The target, a lipocalin-like domain-containing protein from Massilia, had this sequence: MGYSHCPALRQRLRSFPSVAAITLAAWSPLPSQAAQPGHEVIGKWKFVSALDFTVPSSLDEQEAQQLLGHVLTISKNWSRFDDGQDCGVPGFETKRVEPSLYLQREAGIGASKLKLPNPVTVVDINCTQVFVKKPNRVVIFWEGFFFEAVRVSR

The starting design was a 90-residue minibinder: MTILEKVEANLKKAAPLLEEESKYGSRSIKWAGFILERLAQKYSAIRASSASPEEIRRRAEKVHAEVVDMVAVLKQQKRERKARERRRGR

Predicted starting complex, target first:
């Protein structure tokens, strides 16, 4: 819920009638960071390790190793792997889960090789899911493998 | 039947199996959906490619094998689901 010019549901909860023109207020309203769950996965993510895989998978181990060093870019309205594969327009649906329960139910694997926090934030970007470890480190499911990825600085 | 036609046929077979298991399976098959989308994209890229016929065949044979594996996994999940339903006393 931001102010400054934009936002929906900007209730402010301030019952005060805003004598808005009062000036300056614009910077008192925070950007609506709390209203944009999942957007922390926007960025460039370099694959650095292949941690585990599912059955089925469209990669074998050698192919997964060949993806290391490659980058998945996620923006607000497009996402693309650096080999040209288009991941399409991302969503940002987000949930927090217990990783061992989630991965056993959803993928039939244990969570130990992924070394995820408990609970872990999972963001569904439509073409795949991203598991958030730290602001600069995630696990990305890609073509049957779970890759650890690190944020590439600009 | 060409290798590309076999790929397309198996992609068309996999899609309804995935849809059925997503409705009735006890396990999420979202991951199979992600993989199937990637396989379909690889197929489309091969069709649009100007590569040599031999390169196209090689790439298509690899995609074909993966789609066949997908179909087999989805069929196995359906068999396991139906066996589980029988164990519940039906």
């Amino acid at each position: 819920m931001g102010y400054s010019h934009c936002p929906a549901l900007r209730q402010r909860l301030r019952s005060f009638p805003s004598v808005a023109a009062i000036t300056l207020a614009a910077w008192s309203p925070l950007p609506s960071q709390a209203a944009q769950p999942g957007h922390e996965v926007i960025g460039k993510w370099k694959f650095v390790s292949a941690l585990d895989f599912t059955v089925p998978s469209s990669l074998d181990e050698q192919e997964a190793q060949q993806l290391l060093g490659h980058v998945l870019t996620i923006s607000k309205n497009w996402s693309r792997f650096d080999d040209g594969q288009d991941c399409g327009v991302p969503g940002f649906e987000t949930k927090r889960v217990e990783p061992s329960l989630y991965l056993q139910r959803e993928a039939g694997i244990g969570a130990s090789k992924l070394k995820l926090p408990n609970p872990v934030t999972v963001v569904d970007i439509n073409c795949t899911q991203v598991f958030v470890k730290k602001p600069n480190r995630v696990v990305i499911f890609w073509e049957g493998f779970f890759f650890e990825a690190v944020r590439v600085s600009r | 039947m060409t290798i590309l036609e076999k790929v397309e046929a198996n992609l068309k077979k996999a899609a309804p199996l995935l849809e059925e298991e997503s409705k009735y399976g006890s396990r999420s098959i979202k991951w199979a959906g992600f993989i199937l989308e990637r396989l379909a994209q690889k197929y489309s890229a091969i069709r649009a490619s100007s590569a040599s016929p031999e390169e196209i065949r090689r790439r298509a044979e690899k995609v074909h094998a993966e789609v066949v594996d997908m179909v087999a996994v989805l069929k196995q999940q359906k068999r396991e689901r139906k066996a589980r339903e029988r164990r519940r006393g039906r």

The site combined a target loop running from V55 to D60, a hydrophobic patch around F141, and scattered acidic residues including E63, E106, D124 and E143. The binder laid its second helix across this surface, while its third helix rested beside the target's P56 and S58. Every structure and outcome here reflects a prediction model's view of the interface, not a laboratory measurement. Each trial made a mutation in the binder and was judged against the current lead, the best design up to that point.

Trial 1, W31K, gave a far poorer predicted binder than the starting design. The tryptophan had lain against the target's E106, A107, Q129, F131, F141 and F146, and had hydrogen-bonded to the backbone of E106. With lysine, the binder could not be placed reliably, so there were no new contacts to interpret. One plausible reason was the cost of drawing a charged group out of water and into a patch of aromatic rings.

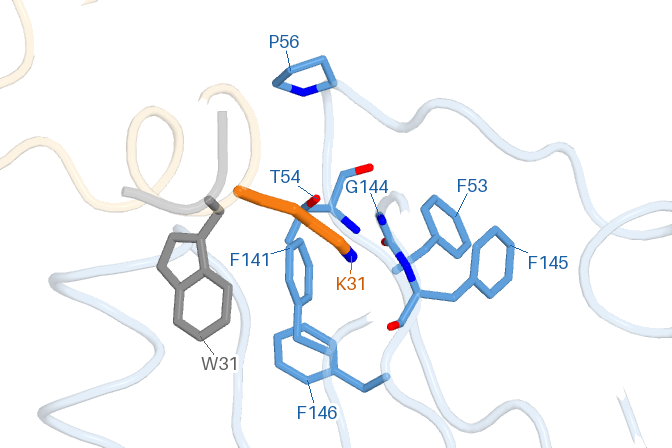
W31K is overlaid on the earlier pose, with the old side chain gray, the new one orange, and target residues including P56, F141 and F146 blue. Here and below, any dashes link polar atoms that lie close in one sampled model; a bond that most other predictions lack is treated as absent in the text.

In trial 2, K42Y also made the design a far poorer predicted binder. The lysine, farther along helix 2, had formed a salt bridge with the target's E143. Tyrosine is bulky and neutral and cannot reproduce that pairing, which may explain why the variant had no dependable binding pose.

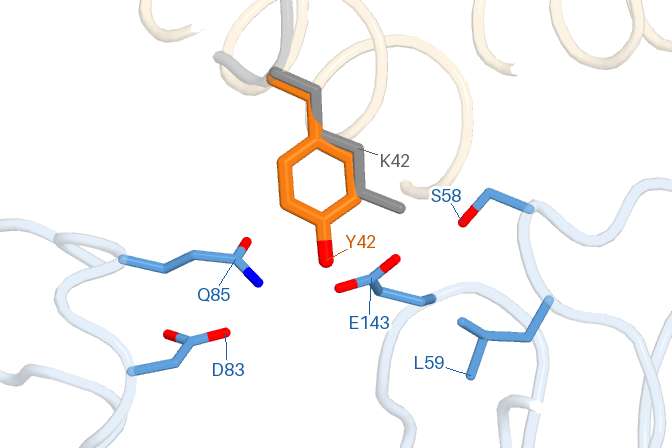
K42Y is laid onto the earlier pose near the target's S58, Q85 and E143.

Trial 3 introduced R38Y, and the result was a poorer predicted binder. One helical turn before position 42, the arginine had hydrogen-bonded to the backbone of the target's D86 and leaned on W142 and E143. The variant's placement was uncertain. A rigid ring was probably a weak substitute for a long, flexible, positive side chain in these acidic surroundings.

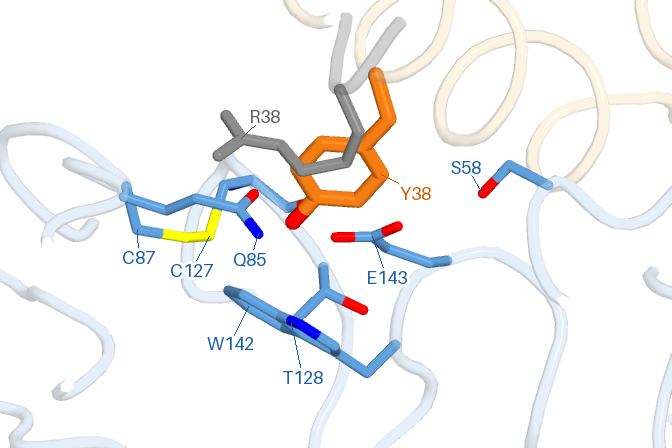
R38Y is shown with the target's Q85, W142 and E143.

A far poorer predicted binder came from I35E in trial 4. The isoleucine had sat in the middle of helix 2's binding face, against the target's P56, S57, F141 and G144. No convincing pose emerged with glutamate. It would probably have buried a negative charge in a spot suited to a hydrocarbon side chain, close to the target's similarly charged E143.

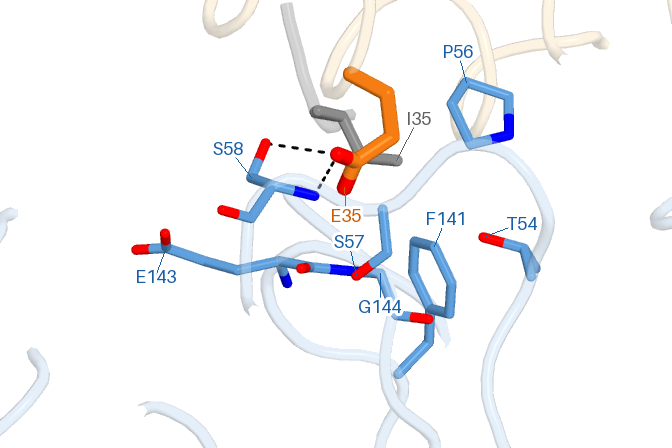
I35E appears among the target's P56, S57, F141 and E143.

Trial 5, K42G, produced a far poorer predicted binder. Glycine removed the side chain that had paired with the target's E143, and the complex became ill defined. Glycine also tends to destabilize helices, but since tyrosine had fared badly here too, the lost positive charge was the simplest shared explanation.

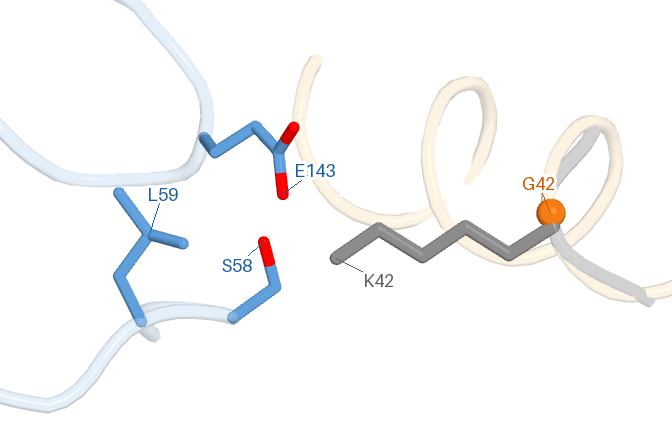
K42G is superimposed on the earlier pose beside the target's S58, L59 and E143.

With R38L, trial 6 was a far poorer predicted binder as well. Leucine suits a helix, but its side chain could neither donate the arginine's hydrogen bond to the target's D86 backbone nor complement E143. The binder again lacked a trustworthy placement. Together with the tyrosine result, this suggested that hydrophobic bulk was not enough at position 38.

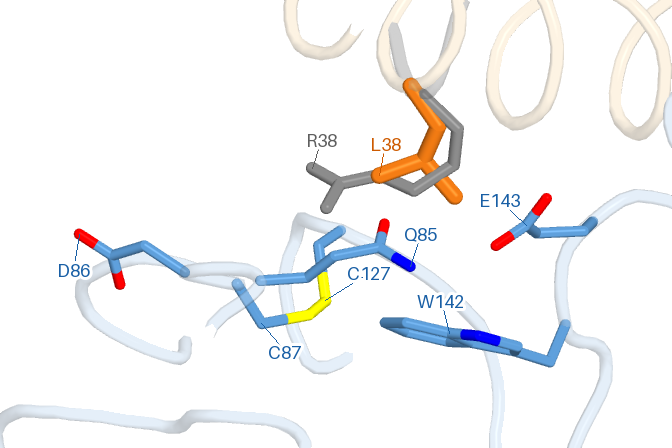
R38L is mapped onto the earlier pose near the target's D86, W142 and E143.

Trial 7 moved to helix 3 with V73M, which left predicted binding about the same. Methionine touched the target's P56 just as valine had. Nearby, the binder's E66 traded its packing against the target's S58 for a hydrogen bond to the backbone of S57. The mutation was not kept, and the starting design remained the current lead.

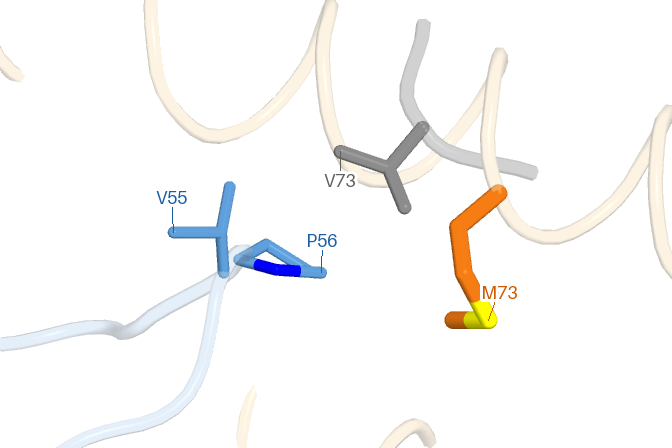
V73M is shown beside the target's V55 and P56.

S28R, in trial 8, made a better predicted binder. The serine, near the start of helix 2, had both touched and hydrogen-bonded to the target's E106; arginine kept only the packing. Elsewhere, the binder's K42 gained a salt bridge with the target's E63, and the binder's R27 met the target's E106 while approaching the positive K95. The binder's W31 lost contact with the target's F131, and its F34 with the target's T128 and Q129. The benefit may have come from this rearrangement or from added positive charge near an acidic surface, although R28 formed no salt bridge itself. The S28R design became the current lead.

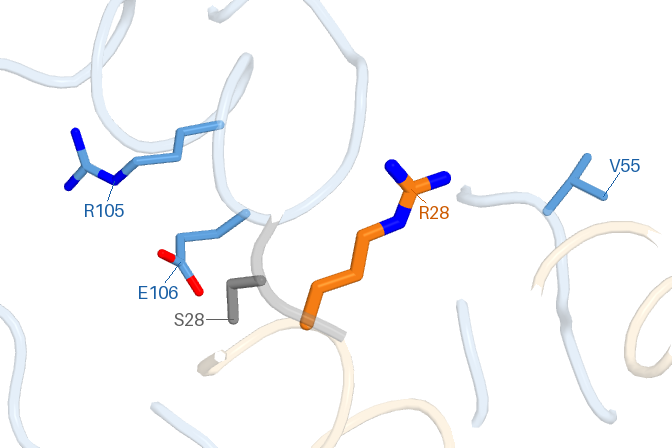
S28R is drawn with the target's V55, R105 and E106.

Trial 9 changed that same residue, R28Y, and yielded a poorer predicted binder. Tyrosine kept the contact with the target's E106 and added A107, but the binder shifted on the target. Arginine had now outperformed both a small and a large neutral residue, suggesting that its charge mattered more than its size. R28 stayed.

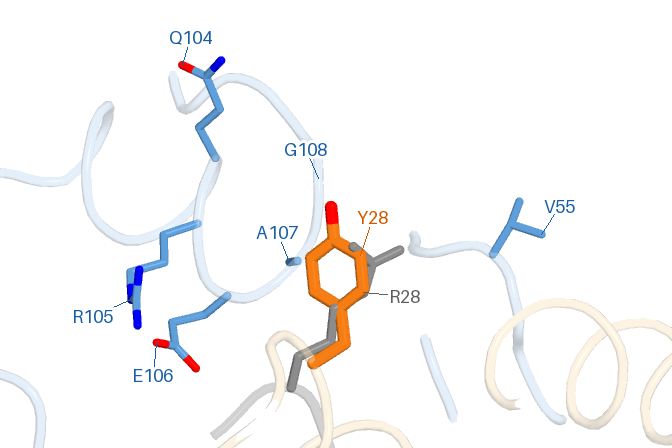
R28Y appears next to the target's R105, E106 and A107.

In trial 10, D69M gave a far poorer predicted binder. In the current lead, this helix 3 aspartate rested on the target's V55. Methionine reached both V55 and P56, while the binder's V73 lost its contacts with them. On helix 2, W31 gained a hydrogen bond to the target's Q129 and contact with F131, and the binder's I35 reached the target's G144. Methionine may have crowded its neighbor off the loop, but the contacts did not readily explain so large a drop.

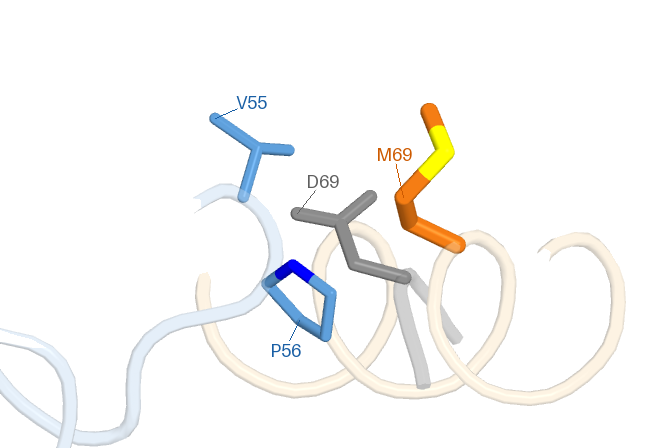
D69M is shown with the target's V55 and P56.

Trial 11, R38K, was about as good a predicted binder as the current lead. Arginine had been lying against the target's E143; lysine preserved that contact, touched S58 and hydrogen-bonded to Q85. The binder's E66 also gained a hydrogen bond to the target's S57 backbone, while its V73 left the target's V55. Set beside tyrosine and leucine, lysine supported the idea that this position needed a flexible, positive side chain. Arginine was retained.

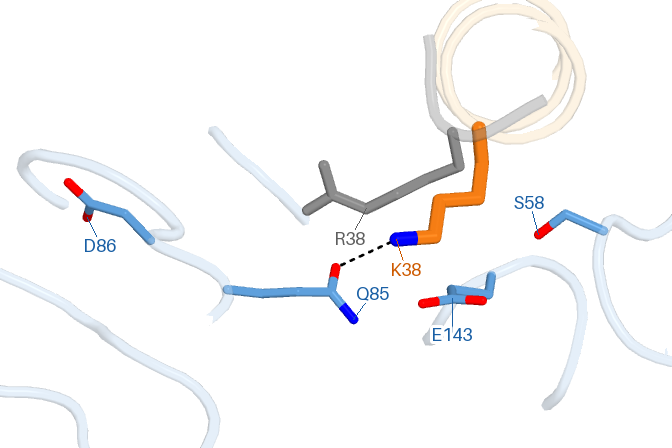
R38K is drawn among the target's S58, Q85, D86 and E143.

Trial 12 brought W31Q and a far better predicted binder. Tryptophan had spread across the target's E106, A107, Q129, F141 and F146. Glutamine kept only F141 from that set, but hydrogen-bonded to the backbone of the target's C127. The binder's K30 also gained a hydrogen bond to the target's N126, and its R27 let go of the target's E106.

A smaller side chain may have let helix 2 settle against the target's N126 and C127. The contrast with lysine at this position was instructive: both residues are polar, but a neutral amide can make a directed hydrogen bond beside an aromatic ring without the cost of burying a charge. The current lead now carried S28R+W31Q.

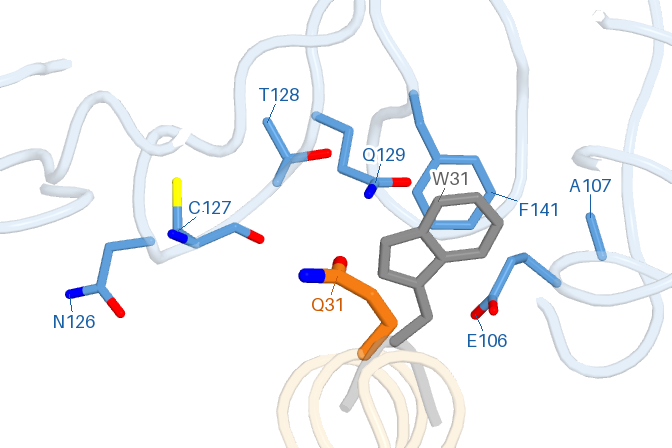
W31Q is shown with target residues including E106, N126, C127 and F141.

K42Q turned that design into a far poorer predicted binder in trial 13. By now the lysine was forming a salt bridge with the target's E63 and a hydrogen bond to the backbone of S58. Glutamine can donate hydrogen bonds and sits comfortably in helices, yet it left the binding pose unresolved. That strengthened the inference that position 42 depended on charge.

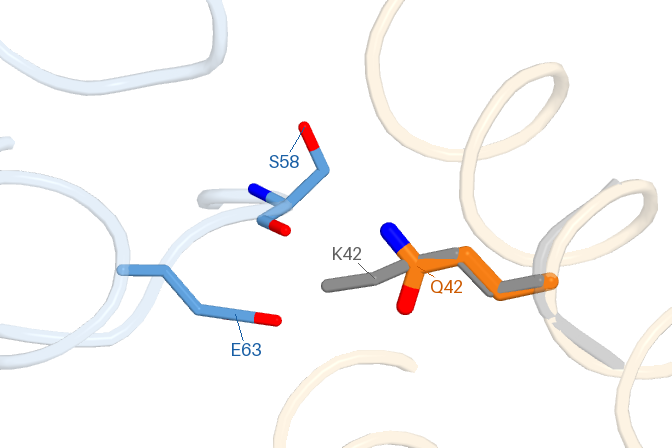
K42Q is overlaid on the earlier pose beside the target's S58 and E63.

Trial 14, K62M, resulted in a poorer predicted binder. This helix 3 lysine had both touched the target's D60 and formed a salt bridge with it. Methionine, similar in shape but uncharged, kept only the touch. The binder's R28 gained a backbone hydrogen bond to the target's E106, while its I35 and V73 lost contact with the target's E143 and V55, respectively. The missing salt bridge was the likeliest cause.

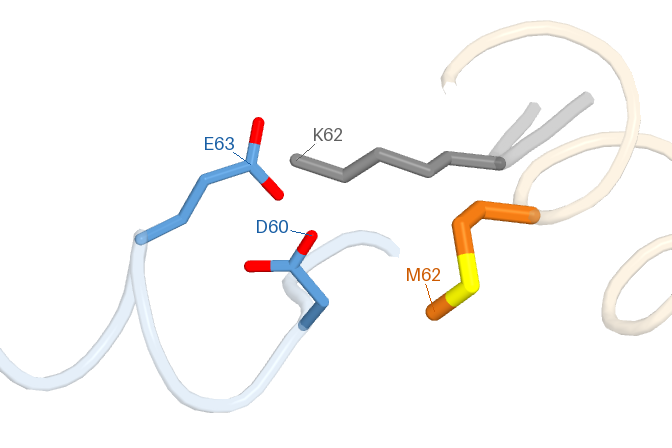
K62M appears alongside the target's D60 and E63.

In trial 15, V73F produced a better predicted binder. Valine had contacted the target's V55 and P56, whereas phenylalanine rested on P56 alone; the binder's R28 also gained contact with the target's A107. Aromatic rings often stack favorably on proline, which could explain why phenylalanine helped where methionine had not, although methionine was tried in an earlier design. The mutation was carried forward, making S28R+W31Q+V73F the current lead.

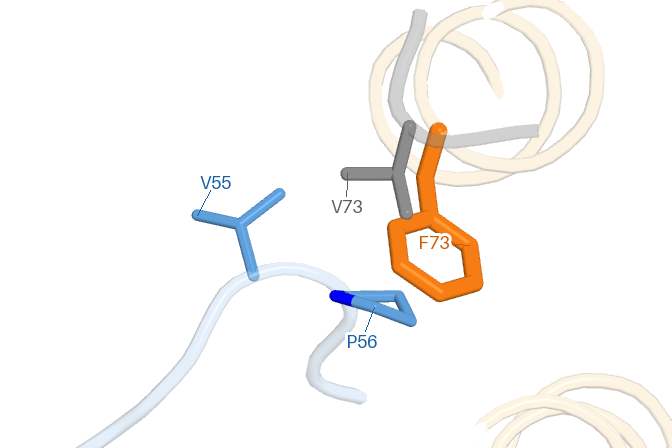
V73F is drawn next to the target's V55 and P56.

Trial 16 repeated R38Y in this new background and gave a far poorer predicted binder. Here the arginine had lain against the target's S58 and E143 and formed a salt bridge with the latter. As before, the tyrosine variant could not be positioned with any certainty. The penalty was larger than in trial 3, perhaps because there was now a direct charge pair to lose.

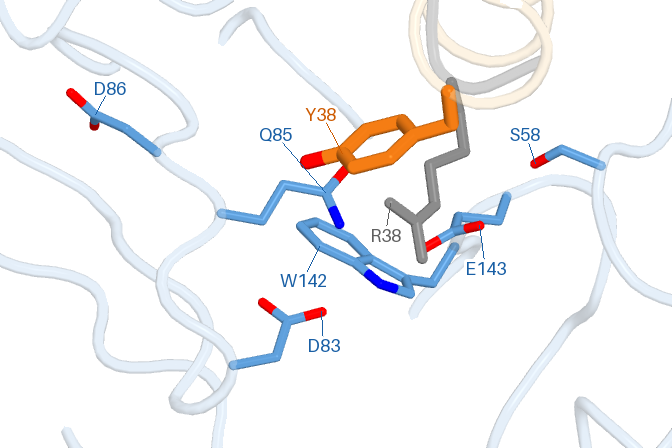
R38Y is laid onto the earlier pose near the target's S58, D86 and E143.

G33I, in trial 17, was a far poorer predicted binder. This helix 2 glycine had made no consistent contact with the target, and the variant had no reliable pose, so the contacts offered no explanation. A bulky, branched side chain might have disturbed the packing of the binder's own helices.

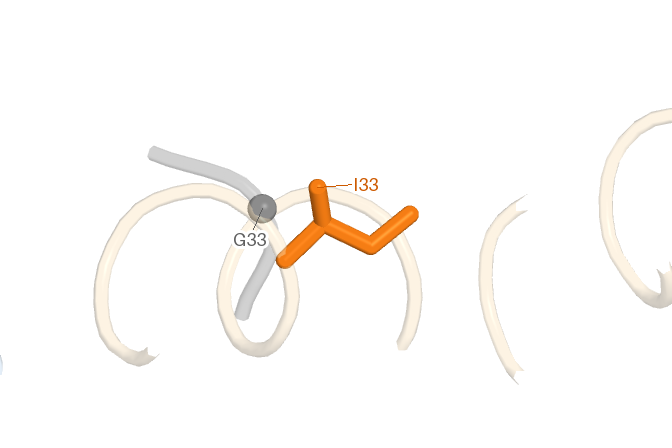
G33I is shown with no target residue close enough to be drawn.

The best design overall carried S28R+W31Q+V73F and was a far better predicted binder than the start, with a confidently modelled interface. Its sequence was: MTILEKVEANLKKAAPLLEEESKYGSRRIKQAGFILERLAQKYSAIRASSASPEEIRRRAEKVHAEVVDMVAFLKQQKRERKARERRRGR

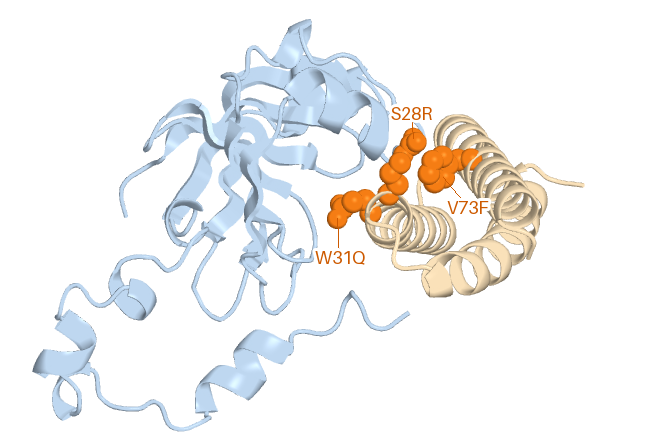
The whole final complex is shown with the target pale blue, the binder pale orange, and the side chains of S28R+W31Q+V73F as orange spheres.

Taken together, the predictions favored a compact, uncharged center flanked by positive side chains. At that center, the binder's hydrophobic I35 lay between the target's P56 and F141, and its Q31 supplied a neutral hydrogen bond to the target's C127 backbone. On helix 3, an aromatic ring at position 73 was preferred against the target's P56. The binder's F34, L39 and M70 added packing but were never varied.

Around the center, the predictions favored lysine at binder positions 42 and 62, paired with the target's E63 and D60, respectively. They also favored arginine or lysine at binder position 38, beside the target's E143, and arginine at binder position 28, beside the target's E106. The binder's R27 and K30 extended this pattern with salt bridges to the target's D124, though their contribution went untested.

The changes to avoid, by these predictions, were neutral residues at binder positions 28, 38, 42 and 62, lysine at 31, glutamate at 35, methionine at 69 and isoleucine at 33. Touching more of the target was no guarantee of better predicted binding; the favored side chains were those whose charge, shape and hydrogen bonding suited the surface they faced.